The target is an ArsR family transcriptional regulator from an Actinomycetes bacterium.

Target sequence: MIAEQTHRIFWALGDETRQALLDWLVAEGKGTATELSGRLPISRQAVSRHLAEMEAAGLLSSEHVGRETIFRPSPDAFEVALTWLSRRARMWDSTLQRLKAHAEDRAQS

Starting minibinder sequence: SESEEFEKLFYDLVSFLAKNSKKNPEYKKIAKTALKILAKLIKENGAYSKIFKKFYKILKKALS

A model of the two together, with the target as the first chain:
Amino acid sequence: MIAEQTHRIFWALGDETRQALLDWLVAEGKGTATELSGRLPISRQAVSRHLAEMEAAGLLSSEHVGRETIFRPSPDAFEVALTWLSRRARMWDSTLQRLKAHAEDRAQS
Amino acid sequence: SESEEFEKLFYDLVSFLAKNSKKNPEYKKIAKTALKILAKLIKENGAYSKIFKKFYKILKKALS
């Protein structure tokens, strides 16, 4: 089960700052912590921490070029998350139908 | 609640894809895949069909 990676993907997407970093990287195609800290109202250290977390989640890949680490968005992570959500929806639907029928029996008034 | 958490997770993904589908063709492709998945879930007429219709409209608008 890939629940741990999927959890990290959603954790990354659930933060306004991380979303802003991802939006910029998707628009530009790539970026460094220095470039992102110059364009966003957050410190270089905070940017580096967010980028590392998003890379660990699989949302970014990175490459060392000279002294810089270049980050790129990795679209495969979003297909992983989407697939997981669709399976969860079917499992939730089955479970919720059973719970809903039970709750409706008790709450019928 | 569990349903609110699930809805939030799905919304976060849908919102990101809607924003980025115009910026990058790989994300546009994933957004189109998301539409196909949502259409399937809506057709199954489950407990969350109203939420899936909402997300479908968001992505459809972003891709139009």
């Amino acid at each position: 089960m890939i629940a741990e990676q999927t959890h990290r993907i959603f954790w990354a997407l659930g933060d306004e700052t991380r979303q802003a970093l991802l939006d910029w990287l998707v628009a530009e195609g790539k970026g460094t912590a220095t470039e992102l800290s110059g364009r966003l109202p957050i410190s270089r250290q905070a940017v580096s921490r967010h980028l590392a977390e998003m890379e660990a989640a699989g949302l970014l890949s990175s490459e060392h070029v000279g002294r810089e680490t270049i980050f790129r968005p990795s679209p495969d992570a979003f297909e992983v998350a989407l697939t997981w959500l669709s399976r969860r929806a079917r499992m939730w639907d089955s479970t919720l139908q059973r719970l809903k029928a039970h709750a409706e029996d008790r709450a019928q008034s | 609640s569990e349903s609110e958490e699930f809805e939030k997770l799905f919304y976060d993904l849908v919102s990101f894809l809607a924003k980025n589908s115009k910026k990058n063709p790989e994300y546009k492709k994933i957004a189109k895949t998301a539409l196909k998945i949502l259409a399937k879930l809506i057709k199954e007429n489950g407990a969350y069909s109203k939420i899936f219709k909402k997300f479908y409209k968001i992505l459809k608008k972003a891709l139009s």

All structures and effects here come from comparing computed predictions, and none is measured.

The first variant changes the binder by Y27->M and L41->Q, both in helix 2. Its predicted affinity is lower than that of the starting design, which remains the incumbent, or best so far. Methionine keeps the tyrosine's contacts with target V26, P75 and F78 but misses P73, while glutamine only grazes target R90, where leucine lay snugly. Lost nonpolar contact at either position could be responsible.

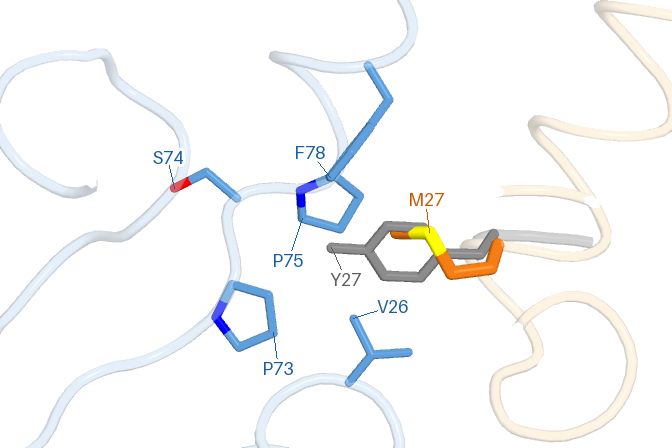
Y27->M beside target V26, P73, P75 and F78, with the old side chain gray, the new one orange and target residues blue. Here and below, any dashes link polar atoms that lie close in one sampled model; the text goes by what most predictions agree on, which may be fewer bonds.

With K40->E in helix 2, affinity is expected to increase, and this variant becomes the incumbent. The lysine holds a positive charge near target R90, whereas glutamate forms a salt bridge with it. Binder Y48 also gains contact with target A89, but turning repulsion into attraction is the likeliest explanation.

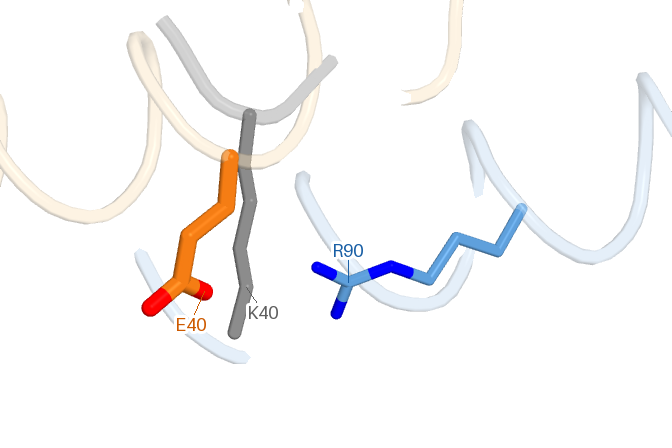
K40->E beside target R90.

The variant with L9->N in helix 1 and Y27->F in helix 2 is predicted to bind better, and both changes are kept. Phenylalanine retains contact with target V26, P73, P75 and F78, suggesting that this nonpolar patch suits a ring and has no need of the hydroxyl. Asparagine touches target F10, as leucine did. The contacts do not reveal which change brings the gain.

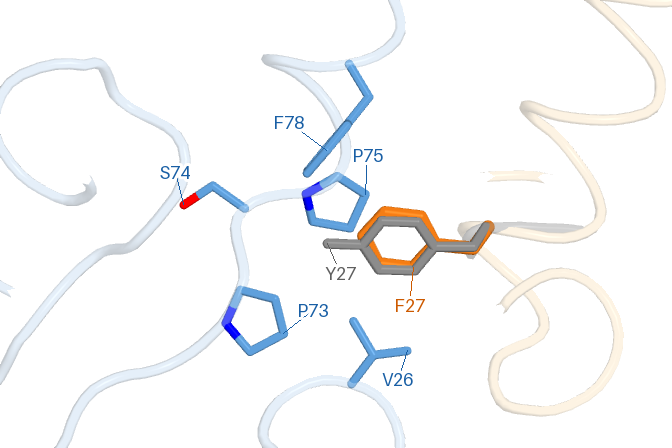
Y27->F among target V26, P73, P75 and F78.

Combining F10->L and L13->F in helix 1 gives a far weaker predicted binder than the incumbent. Binder F10 rests against target L82 and L85, but its smaller replacement scarcely reaches L85. The new ring at position 13 keeps the leucine's partners, target F78, A81, L82 and L85, and adds target F10. Bulk at one position apparently cannot replace bulk at the other, though either change could be at fault.

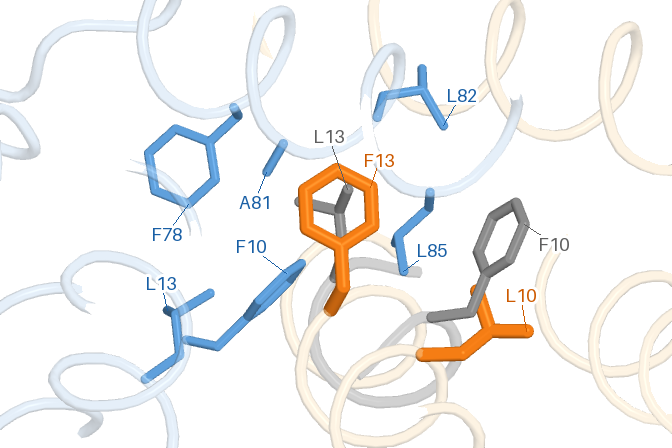
F10->L and L13->F with target F10, F78, A81, L82 and L85.

For F6->I with F10->M, both in helix 1, computed affinity is lower than the incumbent's. Isoleucine gives up target L85 and picks up W92, while methionine holds target L85 but loses L82. Nearby, binder L13 parts from target F78 and A81. Removing both rings may loosen the fit along this hydrophobic face.

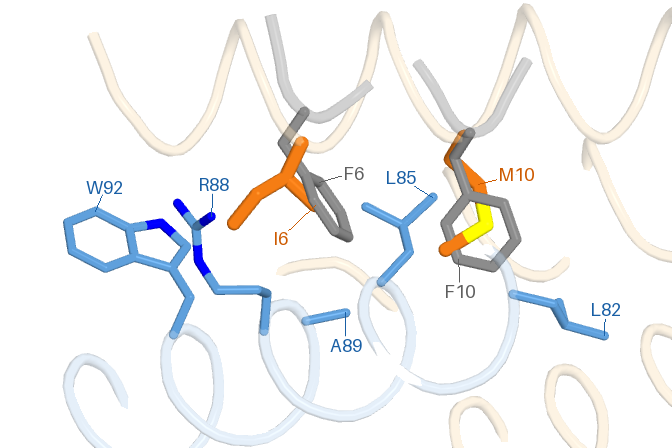
F6->I and F10->M with target L82, L85, R88, A89 and W92.

Given K23->R at the end of helix 1 and N24->S in the following loop, affinity is predicted to rise, and the pair is carried forward. Arginine keeps the lysine's contact with target A27 and adds a hydrogen bond to the backbone of target D23. Serine largely withdraws from target V26, which binder F16 now reaches. The hydrogen bond is a plausible contributor, but neither change is tested alone.

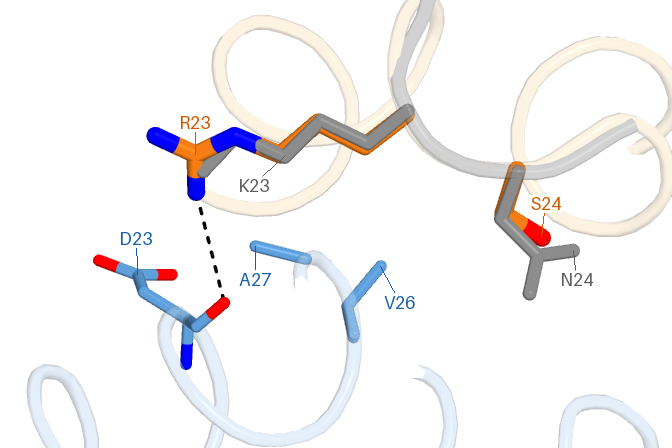
K23->R and N24->S near target D23, V26 and A27.

The variant with F10->R and D12->V in helix 1 is modelled as binding far worse. It cannot be placed reliably on the target, so there are no new contacts to read. In the incumbent, binder F10 leans on target L85, and D12 skims target L13, G14 and Q19. Forcing a charge against the nonpolar L85 is a reasonable suspect.

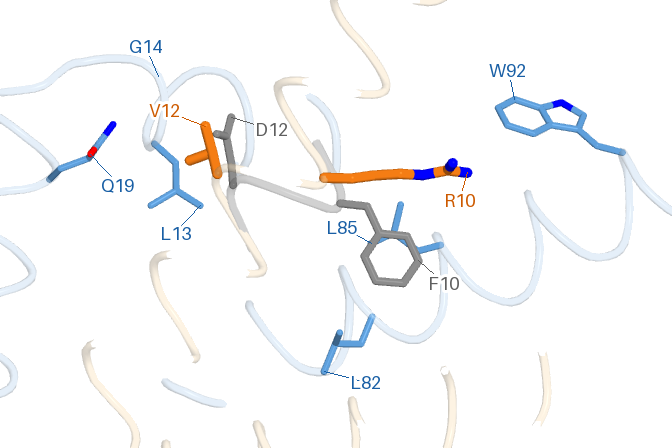
F10->R and D12->V with target L13, G14, Q19, L82 and L85.

With S3->Q and F6->Y, early in helix 1, the design is about level with the incumbent in predicted binding, and neither change is kept. Tyrosine preserves the ring's contacts with target L85, R88, A89 and W92 and donates a hydrogen bond to the L85 backbone. However, position 3 eases away from target W92, and binder L13 loses target L85. An added hydrogen bond need not bring a net gain.

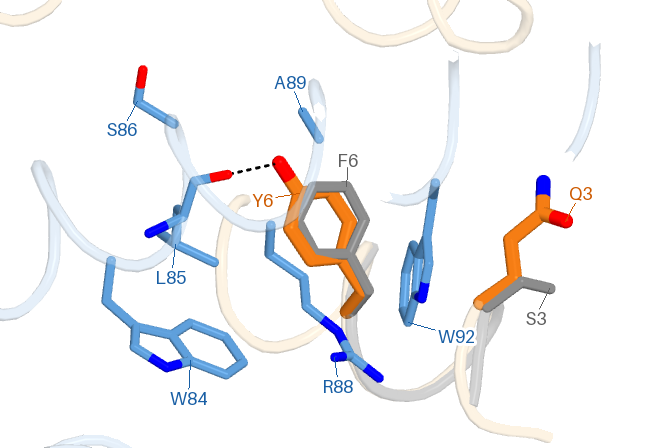
S3->Q and F6->Y near target L85, R88, A89 and W92.

The modelled affinity of the variant pairing F10->S in helix 1 with F52->A in helix 3 is lower than the incumbent's. The two rings cover target L85 and A89, respectively. Serine hardly meets L85, and alanine has no stable partner on the target, so the loss probably reflects less buried nonpolar surface.

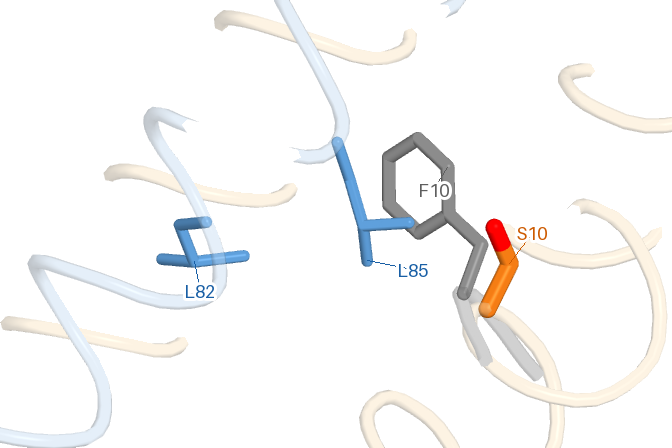
F10->S beside target L82 and L85.

After E2->L, at the start of helix 1, affinity is expected to stay about the same, and the incumbent stands. Glutamate lies against target W92, whereas leucine only brushes target R88. A greasier side chain presumably offers little unless it finds somewhere to settle.

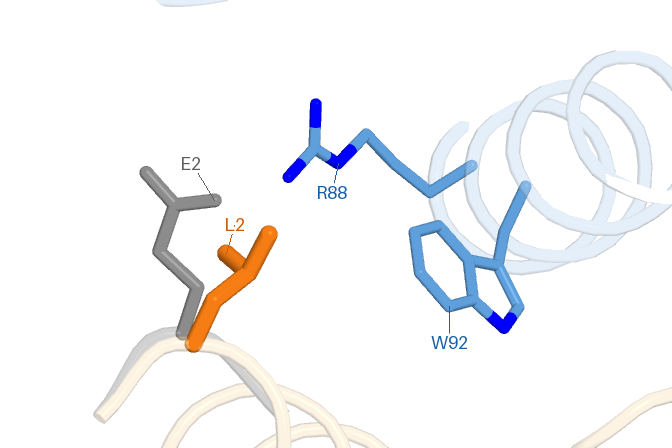
E2->L near target R88 and W92.

The F52->M variant, altered in helix 3, is predicted to bind about as well and is not adopted. Methionine retains little of the ring's contact with target A89, though binder Y48 now meets that residue. This tolerance hints that position 10 mattered more in the F10->S and F52->A pair, but alanine is a deeper cut than methionine.

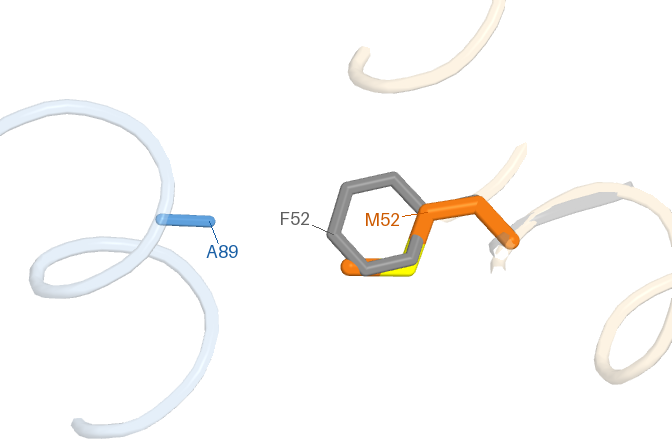
F52->M beside target A89.

Together, D12->L and K19->R in helix 1 make a stronger predicted binder, which becomes the incumbent. Aspartate makes only glancing contact, whereas leucine settles onto target L13 and G14. Arginine preserves the lysine's salt bridge to target D23 and also lies against that residue. Both the covered nonpolar patch and the closer fit around the charge pair could contribute.

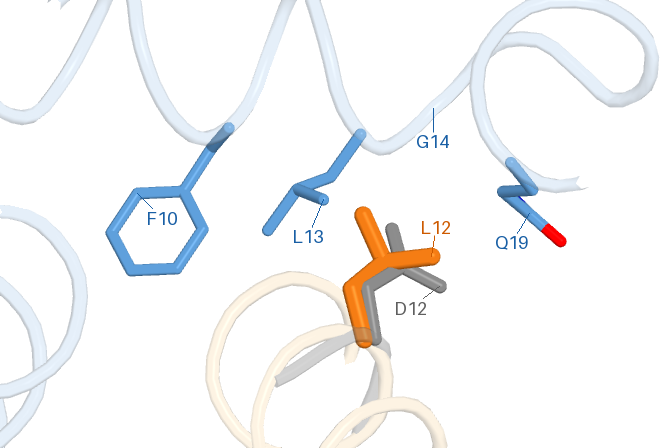
D12->L near target F10, L13, G14 and Q19.

For F10->E with R19->E, both in helix 1, predicted affinity is far lower than the incumbent's. Position 19 now carries the same charge as target D23 and loses both its salt bridge and any lasting contact, although binder R23 forms a bridge instead. Glutamate at position 10 still touches target L85, but sets a charge against a hydrocarbon. Both mismatches are likely to be costly.

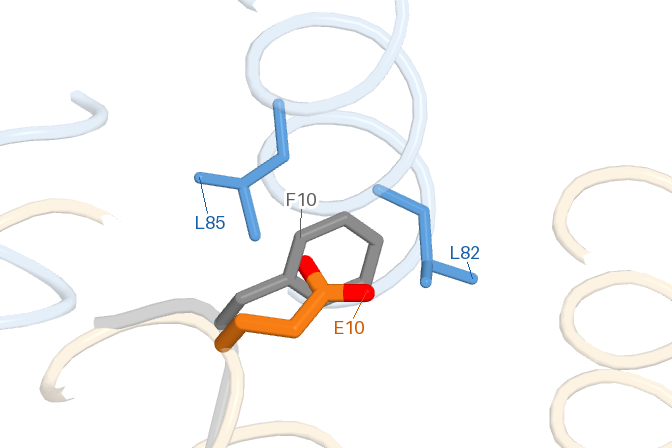
F10->E beside target L82 and L85.

With L13->V in helix 1 and E26->K in helix 2, affinity is predicted to hold roughly steady, so the incumbent stays. Valine keeps target L82 and L85 but falls short of F78 and A81, a loss that seems tolerable here. Position 26 touches target P75 with either charge, which suggests that this contact relies on the side chain's carbon stem.

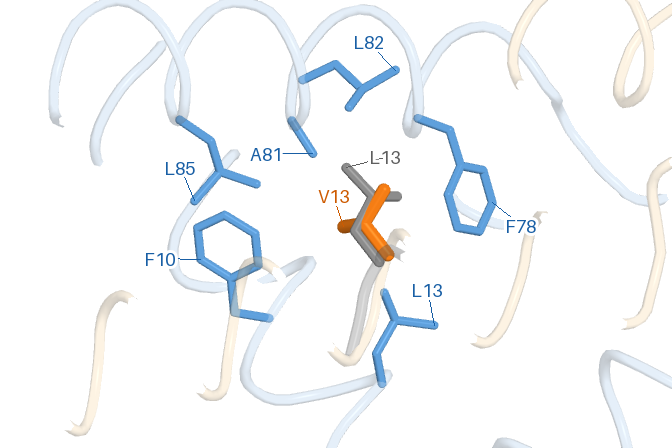
L13->V among target F78, A81, L82 and L85.

The variant with G46->H and A47->Y, in the loop after helix 2, is computed to bind about as well and is set aside. Histidine, like glycine, stays at the fringe of target D93. Tyrosine reaches target L96, but the backbone hydrogen bond between binder A47 and target D93 disappears. The gain and loss may cancel.

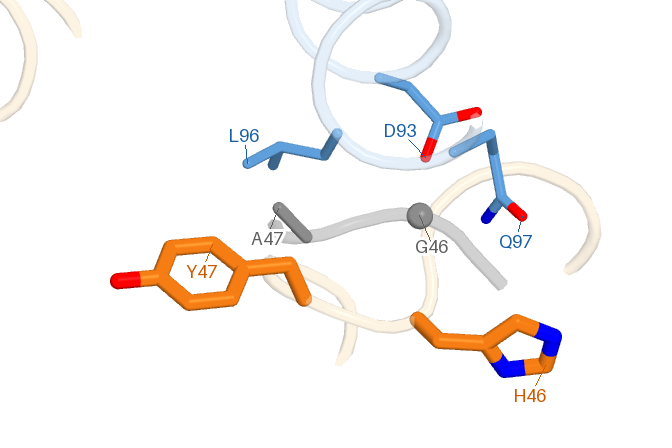
G46->H and A47->Y near target D93, L96 and Q97.

Pairing N9->G with F10->M in helix 1 yields a weaker modelled binder than the incumbent. Glycine gives up most of the asparagine's contact with target F10 and tends to destabilize helices. Methionine still meets target L85, though with a flexible chain in place of a broad ring. Either could account for the drop.

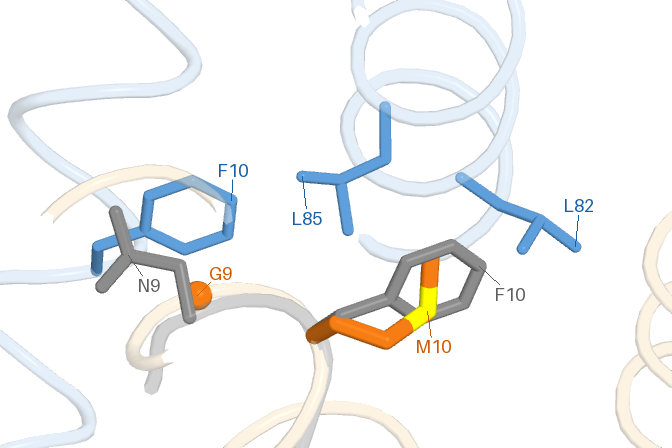
N9->G and F10->M with target F10, L82 and L85.

The computed affinity of the variant with R19->Y in helix 1 and A34->W in helix 2 is far lower than the incumbent's. Tyrosine forfeits the salt bridge to target D23. Tryptophan keeps the alanine's contact with target L82, adds A81 and forms a hydrogen bond to the F78 backbone. Yet binder F6 loses target R88 and A89, and binder L12 loses target G14, suggesting that the bulky ring may shift how the whole binder sits.

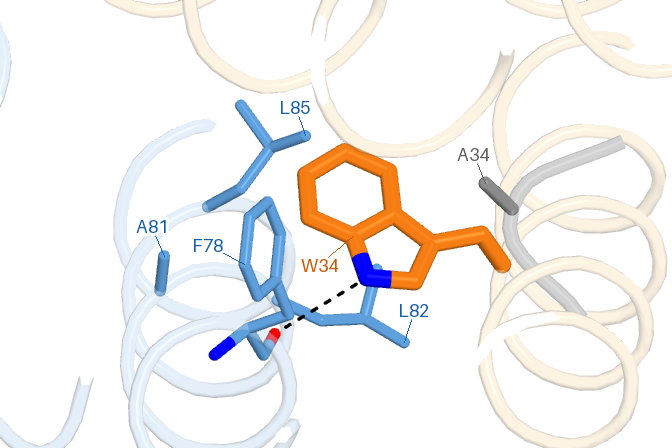
A34->W among target F78, A81, L82 and L85.

With N9->T alone in helix 1, affinity is expected to decrease. Threonine keeps the contact with target F10 and adds L85, while binder L12 slips off target G14. The contacts do not clearly explain the result, although a side chain that branches next to the backbone may sit awkwardly in this helix.

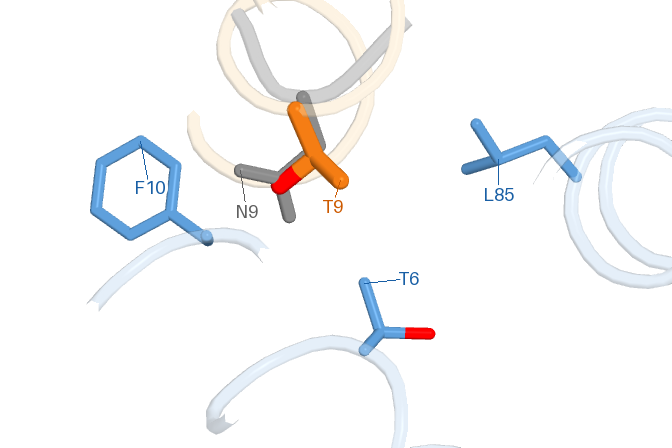
N9->T near target T6, F10 and L85.

The best design overall carries L9->N, D12->L, K19->R, K23->R, N24->S, Y27->F and K40->E. It is predicted to bind far better than the starting design, and its interface is modelled with confidence.

Final sequence: SESEEFEKNFYLLVSFLARNSKRSPEFKKIAKTALKILAELIKENGAYSKIFKKFYKILKKALS

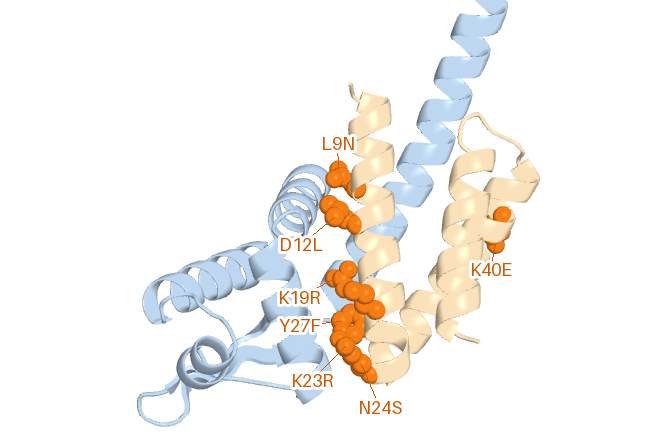
The final complex, with the target pale blue, the binder pale orange and side chains that differ from the start as orange spheres.

Against this target, the predictions favor a hydrophobic face flanked by complementary charges. Binder F6, F10, L13 and F16 in helix 1, with F27, I30, A34 and I37 in helix 2, cover the target surface running from V26 and P75 through F78, L82 and L85 to A89. Phenylalanine looks especially valuable at binder position 10: every variant replacing it fares worse, although each also carries a second change. The favored combinations also have a ring at position 27, leucine at 12 over target L13 and G14, and asparagine rather than threonine at 9.

At the edges, the predictions favor glutamate at binder position 40, which joins E44 opposite target R90 and is the only improvement traced to a single change. They also favor designs with arginines at 19 and 23, near target D23. Binder positions 2, 3, 26, 46, 47 and 52 tolerate the changes tried without benefit, as do tyrosine at 6 and valine at 13. The predictions argue against like charges facing target R90 or D23, small or charged side chains at binder position 10, and probably great bulk at 34, even when it adds contacts.